The target is an Rrf2 family transcriptional regulator from Spirochaetota.

Target sequence: MKMKLSTRTRYGLRMLIALAKKFNQGPYQISEISRLEEISEKYLGQISIILRNNGIIESTRGSQGGFYLTKDPALLNLKDIVEILEGDISLVSCSDINGECNRTSQCVTKDIWEEVNNAIKSTLSKYTLQDIVDLSNTKDGEMFYI

Starting antibody Fv, numbered sequentially along each chain: VH: QVQLQQPGTDLVKPGASVKLSCKASGYTITERAMHWVKQRPGQGLEWIGNIIPRLDITNQNEKFKNKATLTVDKSSSTAYMHLSSLTSEDSAVYYCAITAGNEIYWGQGTTLTVSS VL: DIVMTQSQKFMSTSVGDRVSVTCKASQNIYSDLAWYQQKPGQSPKALIYSASTRASGVPDRFTGSGSGTDFTLTISDVQSEDLTEYFCEQTLDDPKTFGGGTKLEIK

Folding the sequences together gives this model.
Amino acid sequence: MKMKLSTRTRYGLRMLIALAKKFNQGPYQISEISRLEEISEKYLGQISIILRNNGIIESTRGSQGGFYLTKDPALLNLKDIVEILEGDISLVSCSDINGECNRTSQCVTKDIWEEVNNAIKSTLSKYTLQDIVDLSNTKDGEMFYI
Amino acid sequence: QVQLQQPGTDLVKPGASVKLSCKASGYTITERAMHWVKQRPGQGLEWIGNIIPRLDITNQNEKFKNKATLTVDKSSSTAYMHLSSLTSEDSAVYYCAITAGNEIYWGQGTTLTVSS
Amino acid sequence: DIVMTQSQKFMSTSVGDRVSVTCKASQNIYSDLAWYQQKPGQSPKALIYSASTRASGVPDRFTGSGSGTDFTLTISDVQSEDLTEYFCEQTLDDPKTFGGGTKLEIK
């Protein structure tokens, strides 16, 4: 079984980490984020629509437009961020997996996948965006494909 | 208002240990990494390290790896730095500091004197 | 470790003058540089983040510039309270490191 975060979620997290490092330092120019994170300005614009619609960021107008966080990164839970970017964190439902279990109320594998989903959500809920910023300042390794 | 409260002075003998405190108020101590900085008289500033209180993870300057141990007591909102095997080289002002947005908040500093 | 060098330990100036304090990094730190002011007996006070962004409450006469390895703090219209010590700090990599300081004195 192969599980990967979407490109939108990976790049969205990198965008949010960059914004969090500059929190309350004014708008962060799209071109600068694009250069530093190696994400196209067009794709950053697409991600920003999702984040702005959920009240996480705002933007400024003009050719020197930029983004900024609307909330302190210490108040932004990683589970909430991932759910905004990825959608509902759900591996499978019994009826969706394969048709192997036509009796969802009696499907034993459903209980196993719910336990895994809950573990994923529980793990993500331990972190704030500020925690991730602080970790990135102390580690050299990659975080997933971010 | 964010404040970091440190005792003003401490006098200790060579070879002893000391535990320096930094009490946080005006924010929840688990929100941000707590940094510690050393300043010897007439010299520049040296970053000792930090602790990420929510995760109980420390990152320290290798120079201070065997000298300083960083901890946080979440219930008292107090960060601690334990300095061991004190010598005259450890006589300095020690600051705690955090970054919140575009602000850095510093404690007032504790002046540690190591003297026989 | 990234070495931060402030080549002038002392600089003489007069109230009303324009003075520039320099800081050089031993390697590219992009714009990850902060400037601090420290008055005698006080903790450091942040002036500039990210090479050029003024901290809250810092007067417009303080400007930061530069990127890469060469950075400058410029004080226009120097005031008497500005005659104190200034440090740069690289914020790119651990360990964070500071320059040795530059003290502004009355000429």

All structures here were modeled, and every statement about binding is a prediction drawn from those models rather than a measurement.

Trial 1 made heavy A100V in the starting design, and the variant was predicted to bind more tightly. This CDR-H3 alanine had no steady target contact, whereas valine just reached target D72. The pose shifted, and heavy R32 lost its hydrogen bond to target Q130. So faint a new contact hardly explains the gain, though the branched side chain may have helped shape the loop. The variant became the reference, the design to be mutated and compared against next.

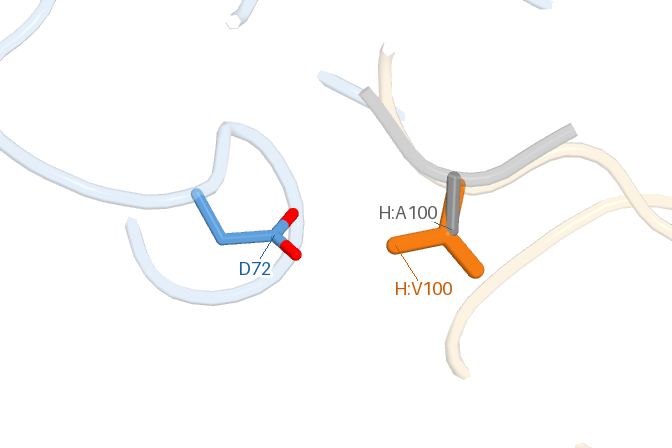
Heavy A100V near target D72, with the old side chain gray, the new one orange and target residues blue. These views use one predicted model apiece and draw its polar contacts as dashes; some don't hold up in repeat predictions, and the text doesn't count them.

In trial 2, heavy N102E was predicted to bind much more weakly than the reference. The CDR-H3 asparagine had hydrogen-bonded to the backbone of target N24 and packed against Q25. With glutamate, no reliable pose emerged. Glutamate is longer, charged and lacks the amide's hydrogen bond donor, any of which could have unsettled this contact.

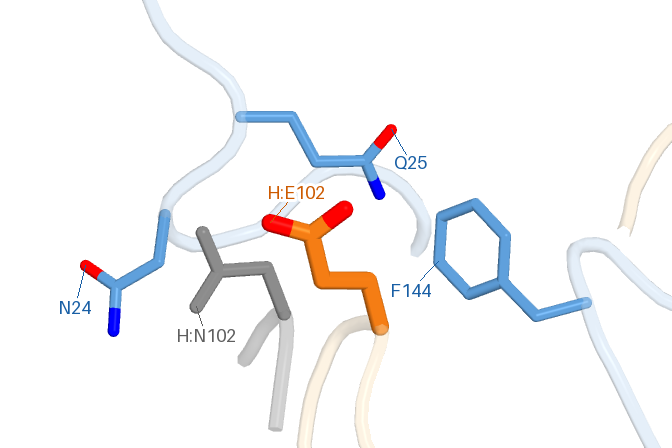
Heavy N102E with target N24, Q25 and F144.

Trial 3, heavy G101M, also gave a variant predicted to bind far more weakly. This CDR-H3 glycine had only grazed target F23, N24 and Q25, and the methionine variant could not be placed with confidence. Glycine needs little room and allows unusual backbone angles, so it can matter even where it touches little.

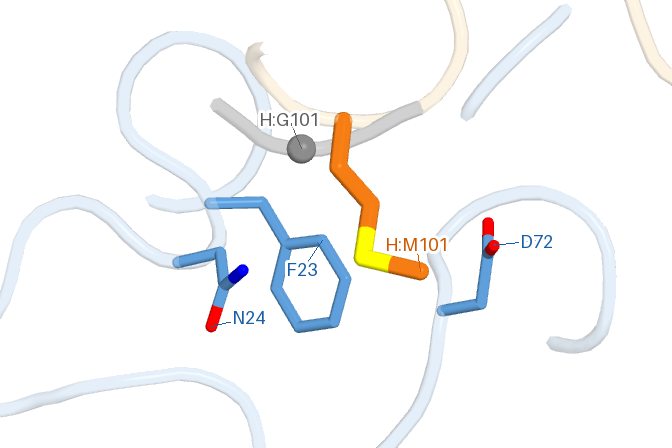
Heavy G101M with target F23, N24 and D72.

With heavy R54S in trial 4, the antibody was predicted to bind much more weakly. The arginine, in CDR-H2, had lain against target D131 and formed a salt bridge with it. Serine has neither the reach nor the charge to do so, which probably explains why the complex became uncertain.

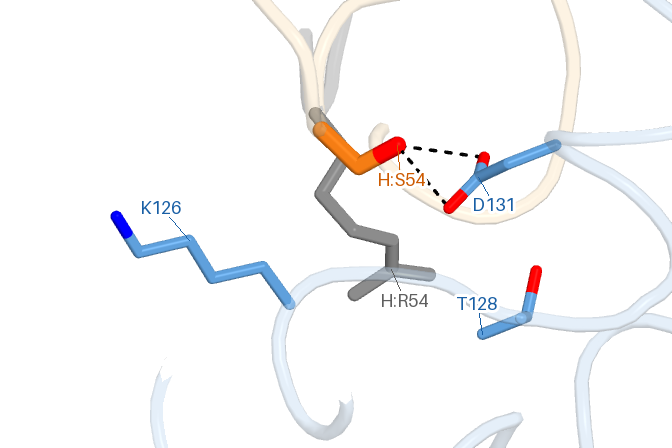
Heavy R54S with target K126, T128 and D131.

Trial 5 introduced heavy R32D, which was predicted to bind far more weakly. In the reference, this CDR-H1 arginine formed a salt bridge with target D72 and rested against Q130. The variant had no dependable pose. Aspartate removed the positive partner of D72 and may have added repulsion as well.

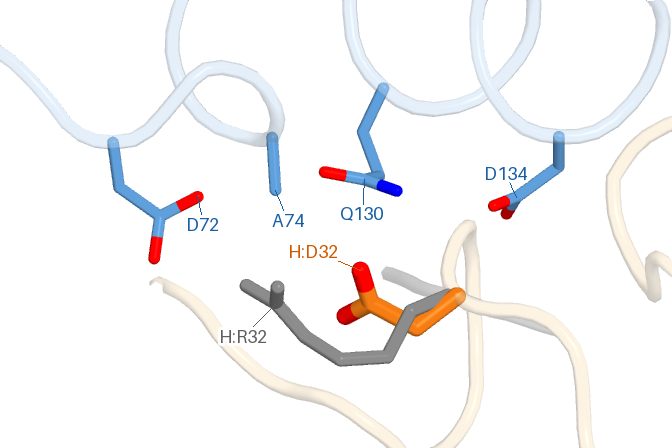
Heavy R32D, overlaid on the reference pose, with target D72, A74, Q130 and D134.

The heavy E31L variant of trial 6 was predicted to bind much more weakly. The CDR-H1 glutamate had packed against target A74. Leucine might seem a natural neighbor for alanine, yet it left the binding mode unresolved. That contact does not explain the loss, but the position may need a polar or acidic group.

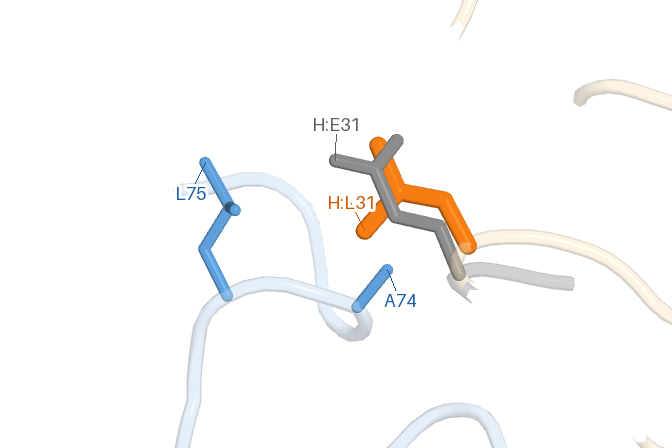
Heavy E31L beside target A74 and L75.

Trial 7 tested heavy R32N, and this variant was predicted to bind far more weakly too. Arginine's contacts with target D72 and Q130 gave way to an uncertain pose. Since asparagine is neutral, repulsion alone could not account for the sensitivity of this position.

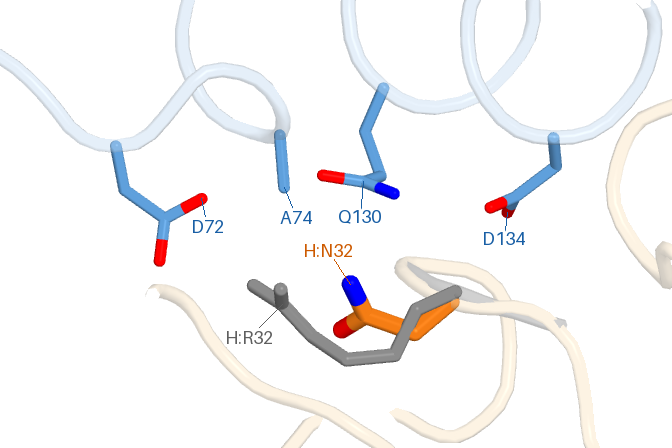
Heavy R32N, overlaid on the reference pose, with target D72, A74, Q130 and D134.

Trial 8 combined heavy A33R+I52W+V100H, and the result was predicted to bind much more weakly. Heavy A33 in CDR-H1 had packed against target D134 and made a backbone hydrogen bond to it. Heavy I52 in CDR-H2 had lain on target D134 and L135, while heavy V100 had brushed D72. No convincing complex formed. All three replacements were larger, so crowding is plausible, but no single mutation could be blamed.

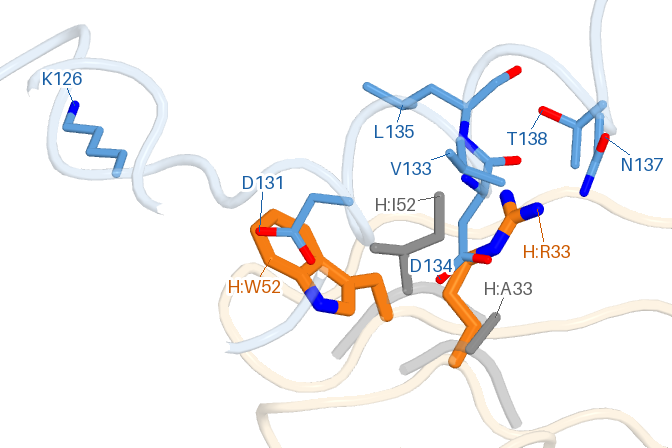
Heavy A33R and I52W, overlaid on the reference pose, with target residues including D131, D134, L135 and T138.

In trial 9, heavy R32K was predicted to bind far more weakly. Lysine kept the positive charge that had paired with target D72, yet gave no reliable pose. Charge alone was apparently insufficient. Arginine reaches farther, and its flat guanidinium group can donate hydrogen bonds in a geometry that lysine cannot copy.

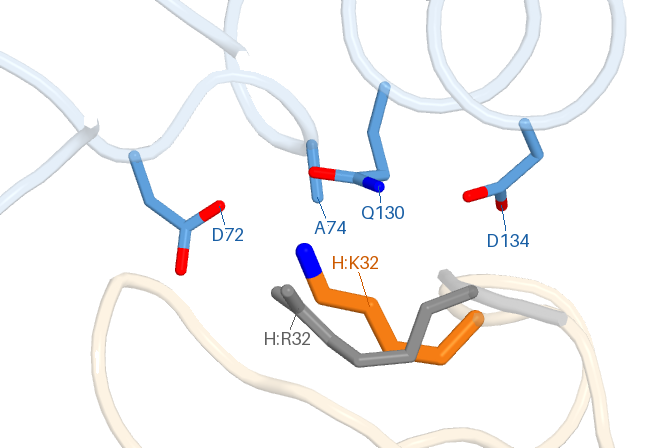
Heavy R32K, overlaid on the reference pose, with target D72, A74, Q130 and D134.

Heavy R32L followed in trial 10 and was predicted to bind much more weakly. Leucine could in principle pack against target Q130, but could not form the salt bridge to D72, and its pose was uncertain. Acidic, neutral polar, basic and hydrophobic replacements had now all fared alike, suggesting that the site needed arginine's shape and charge together.

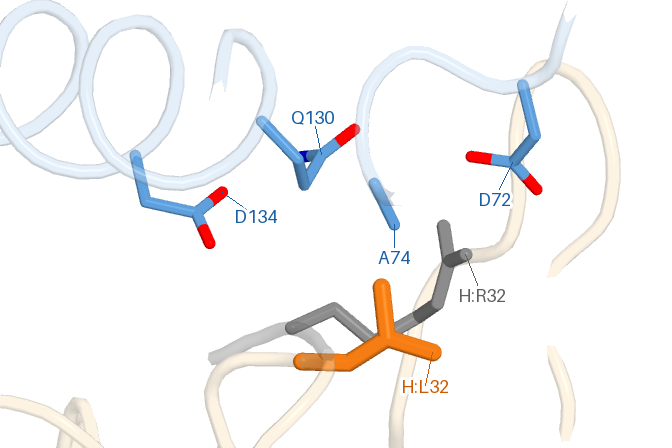
Heavy R32L, overlaid on the reference pose, with target D72, A74, Q130 and D134.

Trial 11 made heavy G101H, which was predicted to bind more weakly. Where glycine had skimmed the target's F23–Q25 loop, histidine packed against F23 and hydrogen-bonded to D72. The pose moved, and heavy R32 recovered its hydrogen bond to target Q130. These added contacts do not explain a loss. As with methionine, accommodating a side chain here may have cost more than it returned.

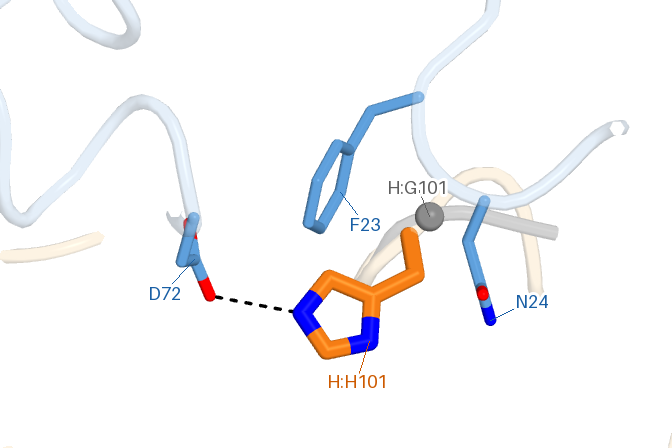
Heavy G101H with target F23, N24 and D72.

For trial 12, the mutation was heavy I52N, and the variant was predicted to bind far more weakly. Isoleucine had covered target D134 and L135, whereas asparagine yielded no trustworthy pose. A polar amide is a poor partner for leucine, so lost hydrophobic packing is a likely cause.

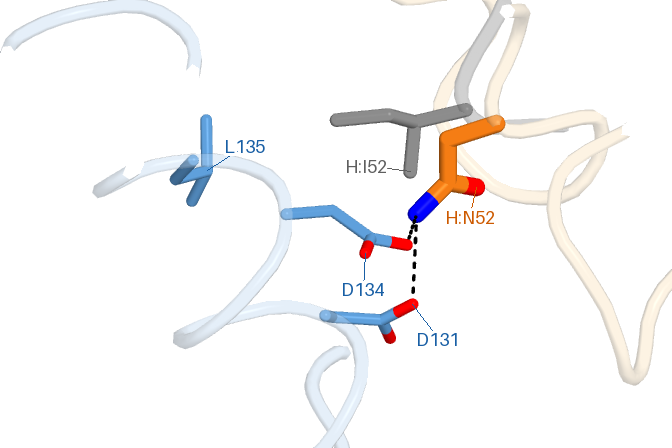
Heavy I52N with target D131, D134 and L135.

Trial 13 brought heavy E31D, and the antibody was predicted to bind more tightly. Aspartate packed against target A74 just as glutamate had, though the pose shifted. The unchanged contact leaves the gain unexplained. Taken with the leucine result, it suggests that an acidic group suited this position and that a shorter one fitted better. This variant, carrying heavy E31D+A100V, became the reference.

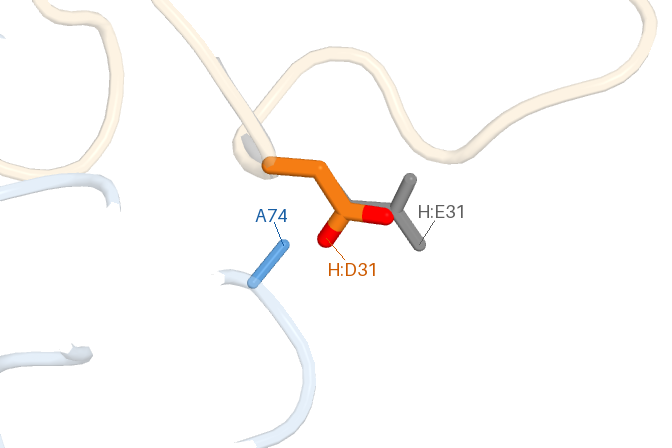
Heavy E31D beside target A74.

In trial 14, light S31N+D93S+D94S was predicted to bind more tightly than that reference. Light positions 31 in CDR-L1 and 93 in CDR-L3 had no steady target contact before or after. Light position 94, also in CDR-L3, lightly touched target N137 and T138 as either residue. The new contacts appeared elsewhere: heavy N102 and light T91 packed against target F144, and light E89 against target I146. Removing two negative charges may have eased the approach of the target's C-terminal tail, which carries D140 and E142. The mutations were not tested separately, so the credit belonged to the set, and all three entered the reference.

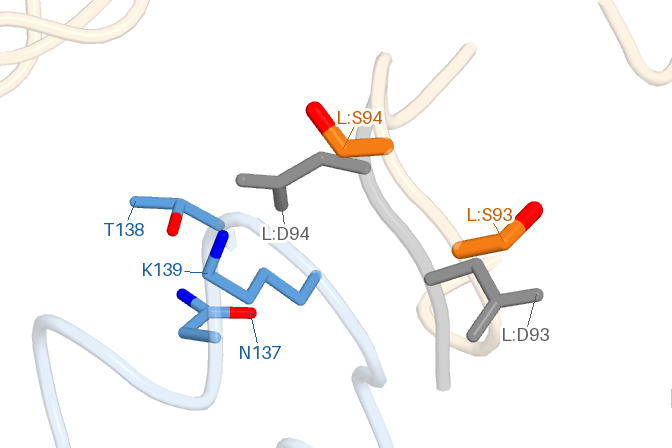
Light D93S and D94S with target N137, T138 and K139.

Trial 15 tried heavy R54A, which was predicted to bind much more weakly. The arginine now packed against target T128 as well as D131 and still made its salt bridge to D131. With alanine, as with serine, the pose became unreliable. Both results pointed to a need for a long, positively charged side chain, and the reference stood.

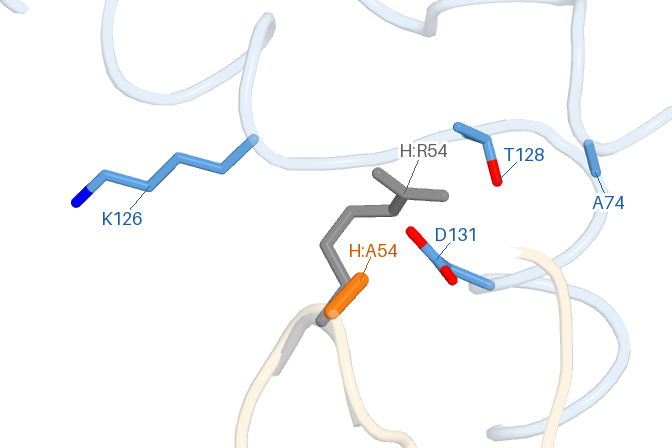
Heavy R54A with target A74, K126, T128 and D131.

The best design overall came from trial 14 and carried heavy E31D+A100V and light S31N+D93S+D94S. It had a confidently modeled interface and was predicted to bind much more tightly than the starting antibody.

Final sequence: VH: QVQLQQPGTDLVKPGASVKLSCKASGYTITDRAMHWVKQRPGQGLEWIGNIIPRLDITNQNEKFKNKATLTVDKSSSTAYMHLSSLTSEDSAVYYCAITVGNEIYWGQGTTLTVSS VL: DIVMTQSQKFMSTSVGDRVSVTCKASQNIYNDLAWYQQKPGQSPKALIYSASTRASGVPDRFTGSGSGTDFTLTISDVQSEDLTEYFCEQTLSSPKTFGGGTKLEIK

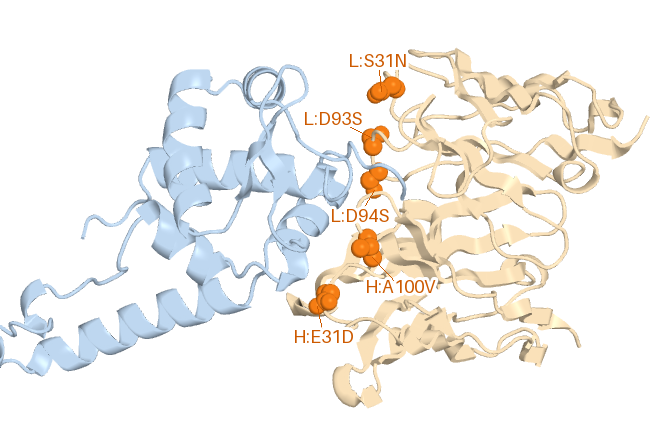
The whole final complex, with the target pale blue, the binder pale orange and side chains that differ from the start as orange spheres.

Against this target, the predictions favored arginine at heavy 32 and heavy 54, paired with target D72 and D131. They favored hydrophobic cover for target L135, supplied by heavy I52 with the untested heavy L55 and I57. Heavy A33 sat against target D134, though it was never mutated alone. The preferred residues nearby were aspartate at heavy 31 and valine, glycine and asparagine at heavy 100, 101 and 102.

In the final model, both chains also held the target's tail. Light T91 and L92 made backbone hydrogen bonds with target M143 and G141. Target F144 and Y145 packed against light Y49 and T91, and target I146 against heavy H35, W47, I104 and W106. These contacts suggest keeping aromatic and hydrophobic surfaces around the tail, with less negative charge in CDR-L3, although neither idea was tested in isolation.

The predictions argued against replacing either arginine, even with lysine at heavy 32. They also disfavored leucine at heavy 31, a polar residue such as asparagine at heavy 52, bulk at heavy 101, glutamate at heavy 102, and enlarging heavy 33, 52 and 100 together.